# Mutating a minibinder against an ADP-ribose diphosphatase

Target, ADP-ribose diphosphatase from Actinomycetes: MPNVTEESNLKWTLKSERPEPAGYLTVRCRTYVQPDGRESDWDILVGPRMVAVVALTEDGQGILVRQYRPGPGTVLAELPGGLVADGEEVAAGAARELLEETGYEAGSLQIVATTYLASFATHVRYAALARE

Starting binder, 93 residues: MKLQIDGVEKVEDFDDDDFDDDDDVYVLNFKIEDQKFPVPVYVKGSDDDPETLIAKALFYIFEFLEFDDDDDLDEDTIIIFDADTGRLKIKKR

Computed backbone of the complex, before any changes:
């Protein structure tokens, strides 16, 4: 099948938009006190750990997935990854997401970097390196 | 879908304002499937093995760049990545 045909099958259609959220994002207001005593309120996204996986094959290739992303409104080529469940080890979540999205089974996997999703979000993003 | 990576090689005489002349610099070239030109990524990192450097570079590249079917990068584009800080810059040759 040509890439154009597969791209068309991946695209979503926006049906409607409303101000009321579906509720799966958690937003909490936190009041902070600065060292000088000033207070400020911040809307904080509260969410789980996340992982992105760099899987390297023996022939020098990396594995990507193509997914429609409803925020950008387009199909992106991205590293495989997803959410890490409560109580799940990060490396185990990385291996699980890699297998589920790509069919690839890691021979070994290590966490090589971490970052935050955004300055107003609690999500921690882990980078995993998967080897054969 | 696959990303081609042409191995990591040490670069002897990389001259760029962002890198100290004491820094070891490595280059890797990545190419998303049917693109004609690989994109060179110049990476420094004090304590990482080549595969770890590759993984860090790709993580931050996909953190900051979006790759749809339109051309995001051209043949003159290079990427500079500091693995110690996670800092990534996009330049033209």
């Amino acid at each position: 099948m040509p890439n154009v045909t597969e791209e068309s099958n991946l695209k979503w259609t926006l049906k409607s938009e409303r101000p009321e959220p579906a509720g799966y994002l958690t937003v909490r207001c936190r009041t902070y006190v600065q060292p000088d005593g000033r207070e400020s309120d911040w809307d904080i996204l509260v969410g789980p750990r996340m992982v992105a996986v760099v899987a390297l094959t023996e022939d020098g290739q990396g594995i990507l997935v193509r997914q429609y992303r409803p925020g950008p409104g387009t199909v992106l080529a991205e590293l495989p990854g997803g959410l890490v469940a409560d109580g799940e080890e990060v490396a185990a979540g990385a291996a699980r997401e890699l297998l589920e999205e790509t069919g690839y089974e890691a021979g070994s996997l290590q966490i090589v970097a971490t970052t935050y999703l955004a300055s107003f979000a609690t999500h921690v993003r882990y980078a995993a390196l998967a080897r054969e | 879908m696959k990303l081609q990576i042409d191995g990591v090689e040490k670069v002897e005489d990389f001259d760029d304002d962002d890198f100290d002349d004491d820094d070891d610099v490595y280059v890797l070239n990545f190419k998303i499937e049917d693109q004609k030109f690989p994109v060179p990524v110049y990476v420094k990192g004090s304590d990482d093995d080549p595969e770890t450097l590759i993984a860090k570079a790709l993580f931050y590249i996909f953190e900051f760049l979006e790759f749809d079917d339109d051309d995001d990068l051209d043949e003159d584009t290079i990427i500079i990545f500091d693995a110690d800080t996670g800092r990534l810059k996009i330049k033209k040759r």

The site lies mostly on the target's β-strands. The binder's first strand pairs with the backbone of target G60, G62 and L64. Its first helix crosses a largely nonpolar surface that includes target V54, L56, L79, V112, A127 and L129, with R125 and R131 nearby. The following binder loop meets target L76 and A77.

All structures and outcomes here come from comparing computed models, and none is measured. Mutations are always in the binder. Each mutant is made from the baseline, the best design so far, and its mutations are carried forward only if it improves on that baseline.

## L3→N

Binder L3, in the first strand, pairs its backbone with target G62 and rests against G62 and L64. What does asparagine do here?

Result: Predicted binding is much weaker. N3 only grazes the target and the backbone bond to G62 disappears, as does the one between binder M1 and target L64. A new salt bridge from binder E33 to target R66 does not compensate. Leucine's nonpolar contact probably holds the strand in position for pairing.

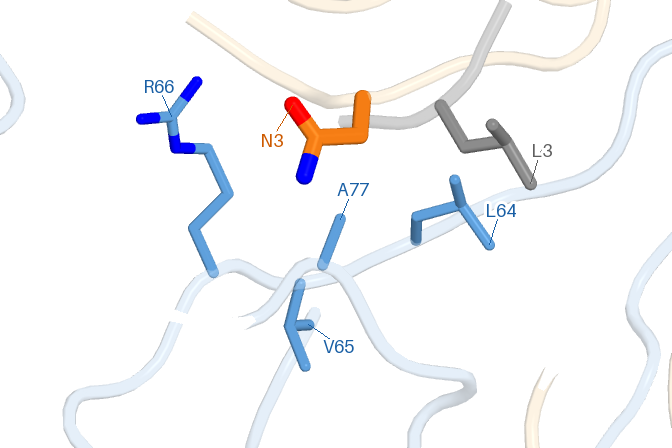
L3→N near target L64, V65, R66 and A77, with the old side chain gray, the new one orange and target residues blue. Here and below, any dashes link polar atoms that lie close in one sampled model; the discussion ignores those that don't recur across predictions.

## F59→L

Binder F59, in the helix, contacts target A52, T115, Y126 and A127. How does leucine compare?

Result: The modelled interaction gets much weaker. L59 retains only target A127, and farther along the helix the binder loses contacts with target L56 and a salt bridge to R131. Leucine is nonpolar too, but it seems unable to cover the surface that the ring spans.

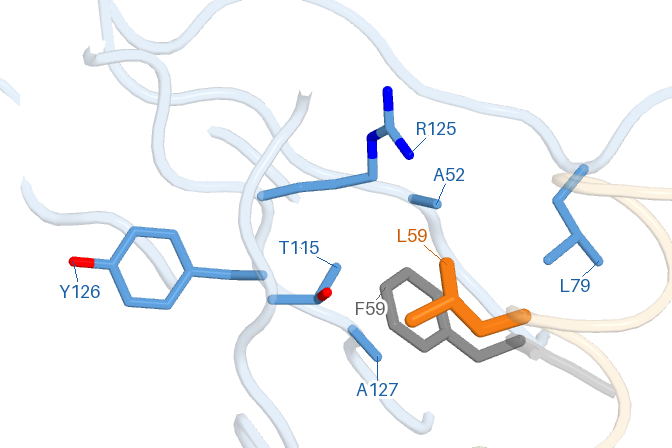
F59→L with target A52, T115, Y126 and A127.

## L3→Q

Binder L3 lies against target G62 and L64. What happens with glutamine, one carbon longer than asparagine?

Result: Predicted affinity is much lower. Q3 makes no lasting contact, and binder M1 again loses its backbone bond to target L64. The agreement between the two amides suggests that polarity matters more here than length.

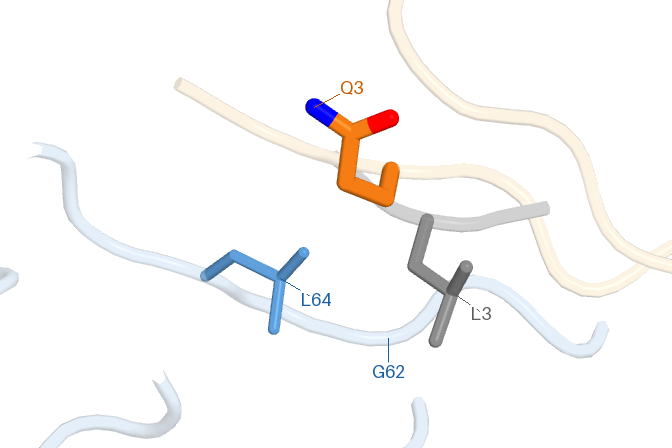
L3→Q beside target G62 and L64.

## M1→D

Binder M1 begins the first strand, bonding to the backbone of target L64 and touching L64, R66 and A77. What is the effect of an acid next to that arginine?

Result: The mutation is predicted to destabilize the complex. D1 keeps the backbone bond and forms a salt bridge with target R66, but neither it nor binder F62 now touches target A77. The charge pair apparently repays less than the nonpolar contact that is lost.

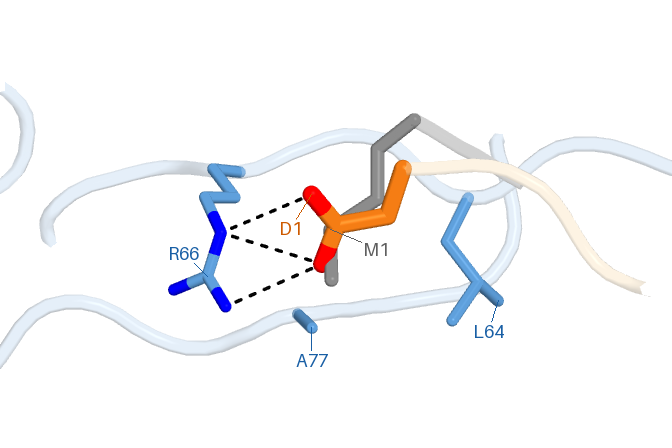
M1→D with target L64, R66 and A77.

## Q4→L, D49→A, F59→L and E63→M

In the binder, strand residue Q4 brushes target G60, and loop residue D49 pairs with target R131. On the helix, F59 covers the patch around target A127 and E63 pairs with target R125. What follows when all four become aliphatic?

Result: Predicted binding is weaker. L4 meets target Q61 and M63 meets target T115, but both salt bridges vanish and L59 reaches only target A127. The setback is smaller than with F59→L alone, so the other mutations may together offset some of its cost.

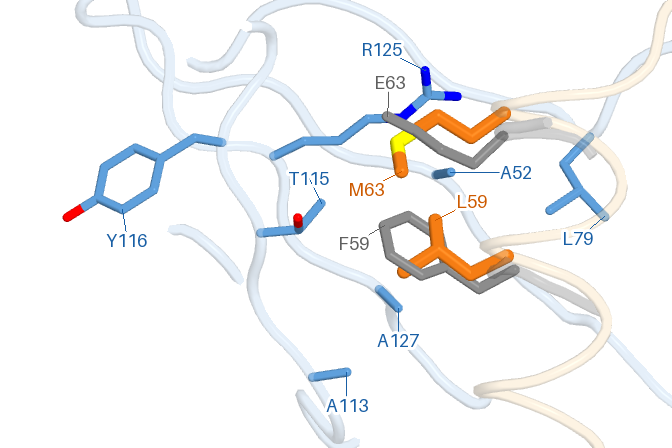
F59→L and E63→M near target A52, T115, R125 and A127.

## I32→V, E51→D, T52→V and K56→I

Binder I32, in the second strand, touches target L64. On the helix, E51 contacts target L56 and forms a salt bridge with R131, while binder T52 and K56 lie against target V112. How does this mutant fare?

Result: Predicted affinity is essentially unchanged, so the baseline stays. Each new residue keeps its predecessor's partners. Perhaps these positions need only some carbon surface or, at 51, an acid within reach of the arginine.

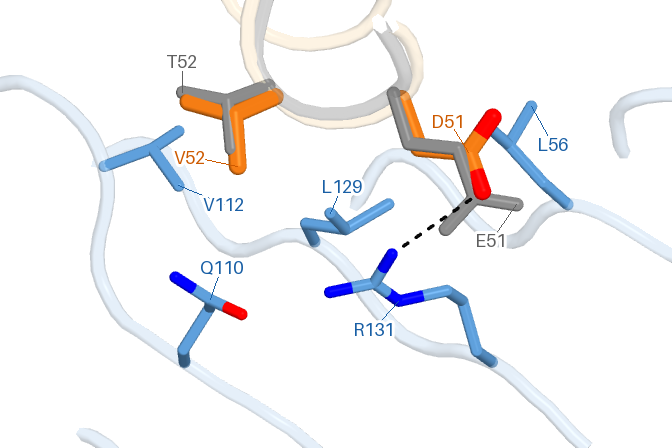
E51→D and T52→V with target L56, V112, L129 and R131.

## F59→V

The ring of binder F59 spans target A52, T115, Y126 and A127. What does a small, branched side chain do in its place?

Result: The modelled interaction gets weaker. V59 touches target L79 and A127 and leaves the rest of the patch. Binder Y60 and E63 pick up contacts with target T115, which may be why valine costs less than leucine alone does. Neither matches the ring.

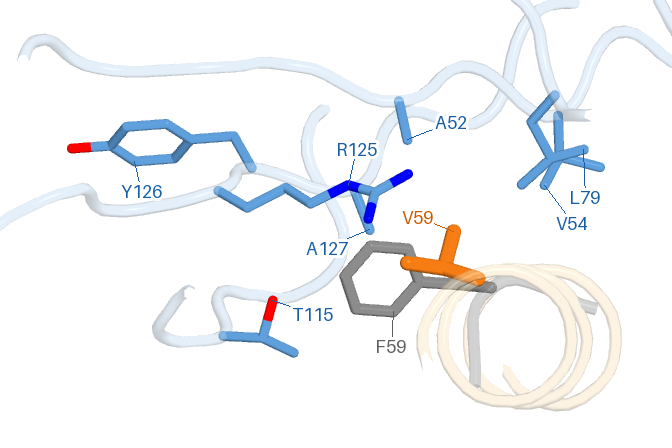
F59→V among target A52, L79, T115, Y126 and A127.

## I5→N

Binder I5, in the first strand, makes a backbone hydrogen bond with target G60. Does its side chain matter?

Result: Predicted affinity is lower. N5 keeps the bond, and the only contact lost is between binder F62 and target E78, so the contacts do not readily explain the outcome. Asparagine's poorer tendency to form strands may contribute.

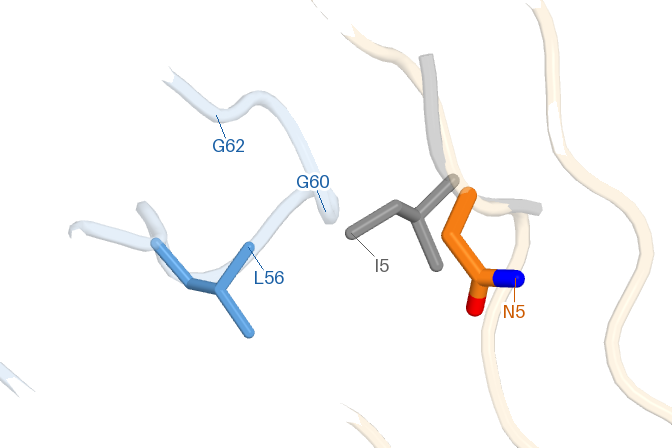
I5→N near target L56, G60 and G62.

## A55→Y

Binder A55 faces target V54 and L129 from the helix. What comes of a much larger side chain?

Result: Predicted binding is weaker. Y55 keeps both partners, adds target L56 and hydrogen-bonds to the backbone of target A130. However, binder E51 no longer lies against target L56 and R131, and binder D49 loses its salt bridge. Tyrosine seems to gain its contacts by displacing its neighbours.

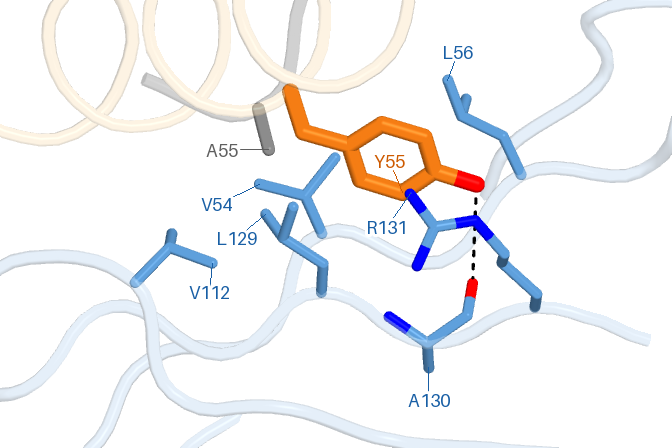
A55→Y with target V54, L56, L129, A130 and R131.

## L58→F

Binder L58, also on the helix, rests against target V54. How does an aromatic ring fare here?

Result: The modelled interaction gets stronger, and L58→F joins the baseline. F58 itself only skims target V54 and L79. Elsewhere, binder D34 gains a salt bridge with target R66, and the backbone of binder I5 switches its hydrogen bond from target G60 to Q61. The ring's own contacts do not explain the gain, which may come from a change in how the binder sits.

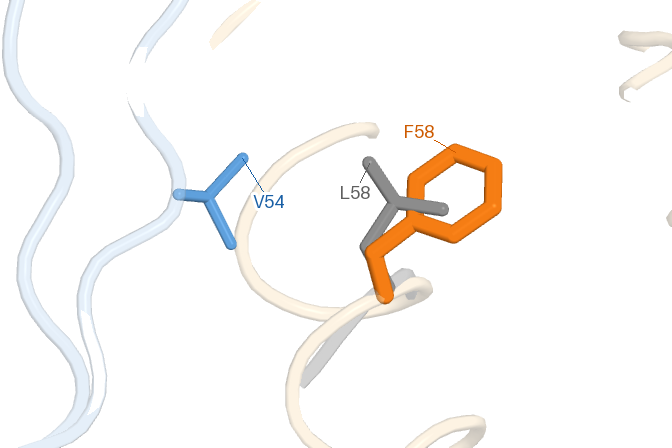
L58→F beside target V54.

## F67→L

Binder F67, in the loop after the helix, pairs its backbone with target A77. What does leucine change?

Result: This mutation is predicted to destabilize the complex. L67 preserves the backbone bond, but the links from binder I5 to target Q61, D34 to target R66 and F62 to target E78 are lost. The effect looks indirect, with the ring possibly supporting the binder's local shape.

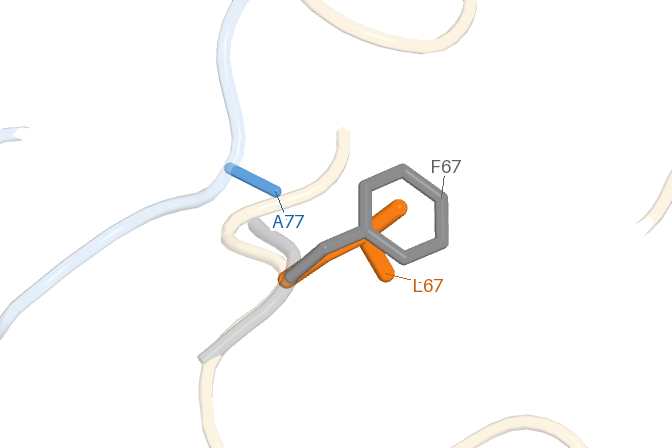
F67→L beside target A77.

## E51→D

Binder E51 touches target L56 and forms a salt bridge with R131. What happens when shortening this acid is the only mutation?

Result: Predicted binding is about the same, and the mutation is not kept. D51 holds the same partners and adds target L129, while binder D34 loses its bridge to target R66. Either acid appears able to serve target R131.

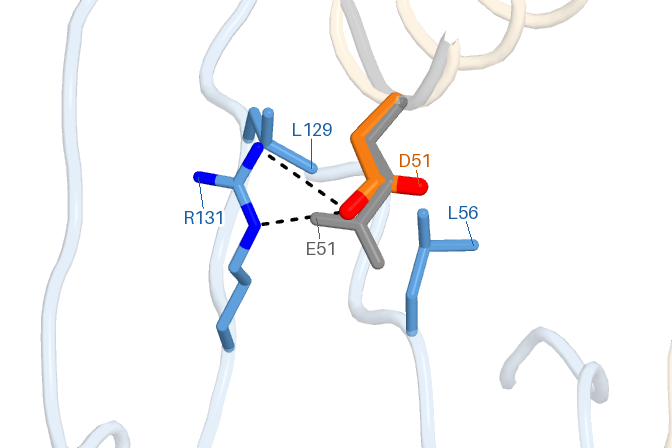
E51→D with target L56, L129 and R131.

## I5→V, I54→V, F62→M and D69→E

Binder I5 bonds to target Q61. On the helix, I54 touches target L56, and F62 spans target L64, A77, E78 and L79. Loop residue D69 sits near the like charge of target E7. What do four fairly conservative mutations add up to?

Result: Predicted affinity is much lower, and the binder shifts on the target. M62 retains only target L64 and L79, V54 nearly leaves target L56, and E69 has no regular partner. V5 bonds to target G60, while binder M1 loses its backbone pairing. Removing the F62 ring is a plausible cause, though no mutant isolates it.

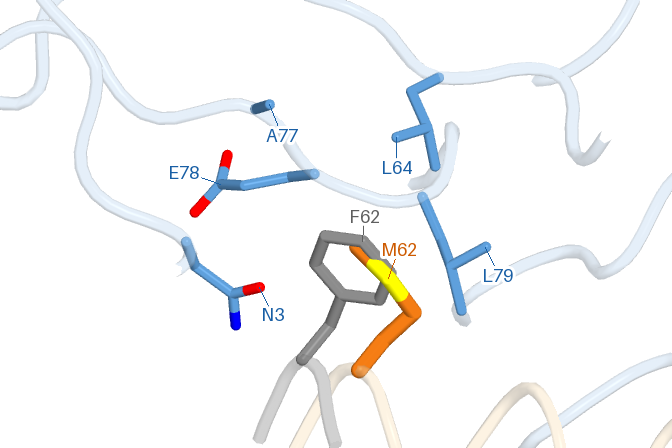
F62→M near target L64, A77, E78 and L79.

## L3→V, Q4→R, E63→Q and F67→Q

Binder L3 and F67 make backbone bonds with target G62 and A77, respectively. Binder Q4 grazes target Q61, and E63 forms a salt bridge with target R125. How does the complex respond to changing all four?

Result: The modelled interaction gets much weaker, and the binder cannot be placed reliably enough to read new contacts. Disturbing the strand and loop while neutralizing an acid may remove too much support at once.

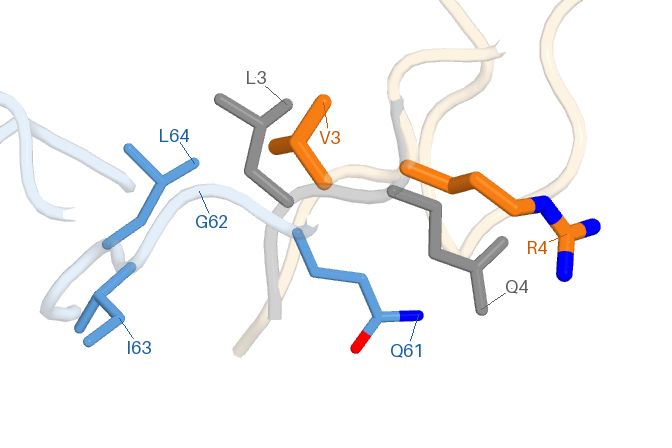
L3→V and Q4→R with target Q61, G62, I63 and L64.

## M1→I, I5→V, I54→R and E63→K

On the binder's strand, M1 touches target L64, R66 and A77, and I5 bonds to target Q61. On its helix, I54 meets target L56 and E63 pairs with target R125. What is expected of this combination?

Result: Predicted binding is far weaker, with no dependable bound arrangement. Lysine would face a like charge and arginine a nonpolar leucine. Both are likely liabilities, but their shares cannot be separated from those of the strand mutations.

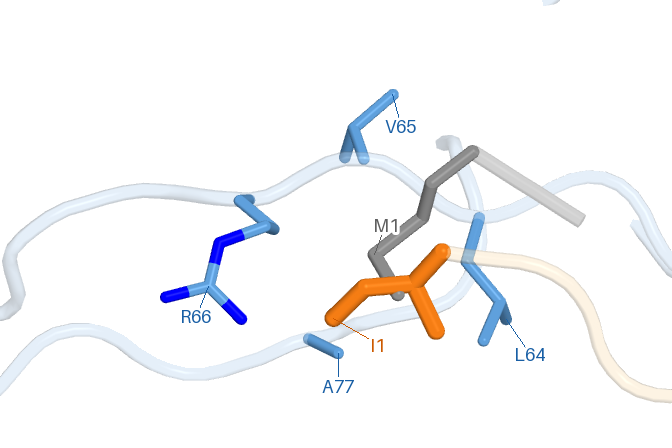
M1→I near target L64, V65, R66 and A77.

## I5→L, D34→Y, E51→Y and F59→D

Binder I5 bonds to target Q61, while loop residue D34 and helix residue E51 form salt bridges with target R66 and R131. Binder F59 covers the patch around target A127. What happens when acids and rings are redistributed?

Result: The mutations are predicted to destabilize the complex severely, leaving the binder's position uncertain. An acid in the largely nonpolar patch is probably costly, in keeping with the other replacements of F59, and losing both salt bridges could add to the harm.

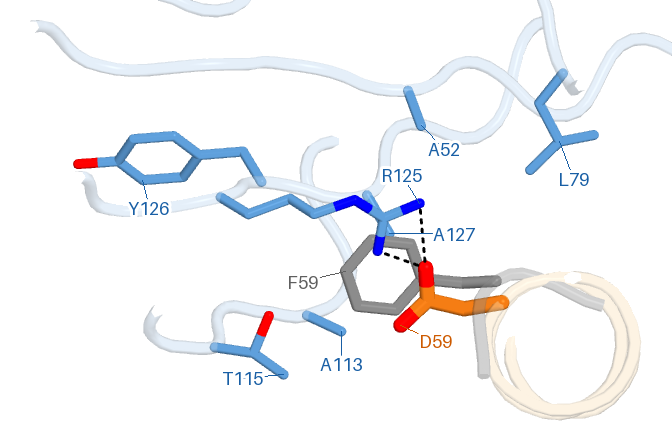
F59→D among target A52, T115, R125, Y126 and A127.

## I5→L, I32→G, E63→P and E66→D

Binder I5 bonds to target Q61, I32 touches target L64, E63 pairs with target R125, and loop residue E66 lies against target L76. How does this mutant compare with the baseline?

Result: Predicted affinity is far lower, and no trustworthy placement emerges. Glycine in a strand and proline in a helix can each disrupt secondary structure, so the binder's fold may suffer along with its contacts.

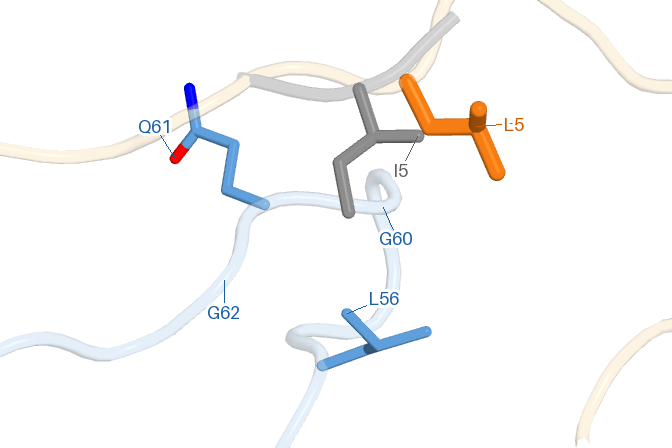
I5→L with target L56, G60, Q61 and G62.

## E51→D, F64→G, E66→S and F81→V

Binder E51 contacts target L56 and R131, and E66 touches target L76. Binder F64, in the helix, and F81, in the fourth strand, have no consistent partner on the target. What follows from making all four smaller?

Result: Predicted binding is stronger, and this mutant becomes the baseline. D51 keeps its salt bridge and adds target L129, S66 only brushes target L76, and G64 and V81 still lack target partners. Since E51→D alone is neutral, the gain probably involves the other mutations, but the contacts do not show how.

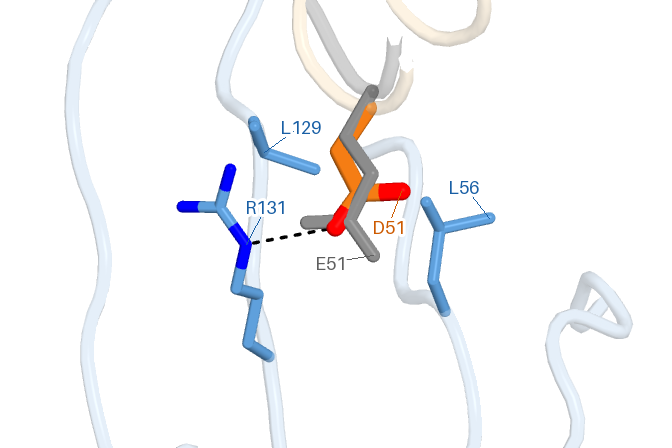
E51→D beside target L56, L129 and R131.

## The final design

The best design overall carries E51→D, L58→F, F64→G, E66→S and F81→V. Its interface is modelled with confidence, and its predicted affinity is higher than that of the starting binder.

Final binder: MKLQIDGVEKVEDFDDDDFDDDDDVYVLNFKIEDQKFPVPVYVKGSDDDPDTLIAKAFFYIFEGLSFDDDDDLDEDTIIIVDADTGRLKIKKR

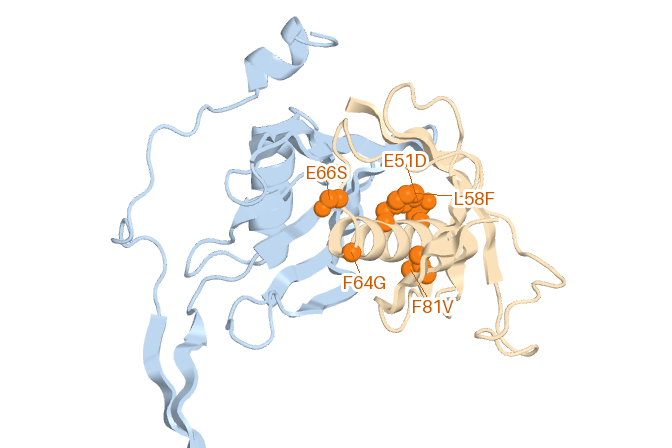
The whole final complex, with the target pale blue, the binder pale orange and side chains that differ from the start as orange spheres.

## What this target wants from a binder

The predictions favor a binder strand paired with target G62 and L64, carrying nonpolar side chains: methionine at 1, leucine at 3 and isoleucine at 5. On the helix they favor phenylalanine at 59, covering target A52, T115, Y126 and A127, and a small residue at 55. Binder F62 spans target L64 and A77 to L79, although its importance is suggested only by a combined mutant. Phenylalanine is preferred to leucine at binder 58 and 67, apparently for indirect reasons.

Around this core, the favored designs set acids against the target's arginines: either aspartate or glutamate at binder 51 for target R131, and glutamate at binder 63 for target R125. Binder positions 32, 52 and 56 tolerate the aliphatic replacements tried together.

The predictions argue against polar residues at binder 1, 3 and 5, smaller side chains at 59 and a bulky one at 55. A new salt bridge or hydrogen bond is not enough when it costs the contacts that already seat the strand and helix.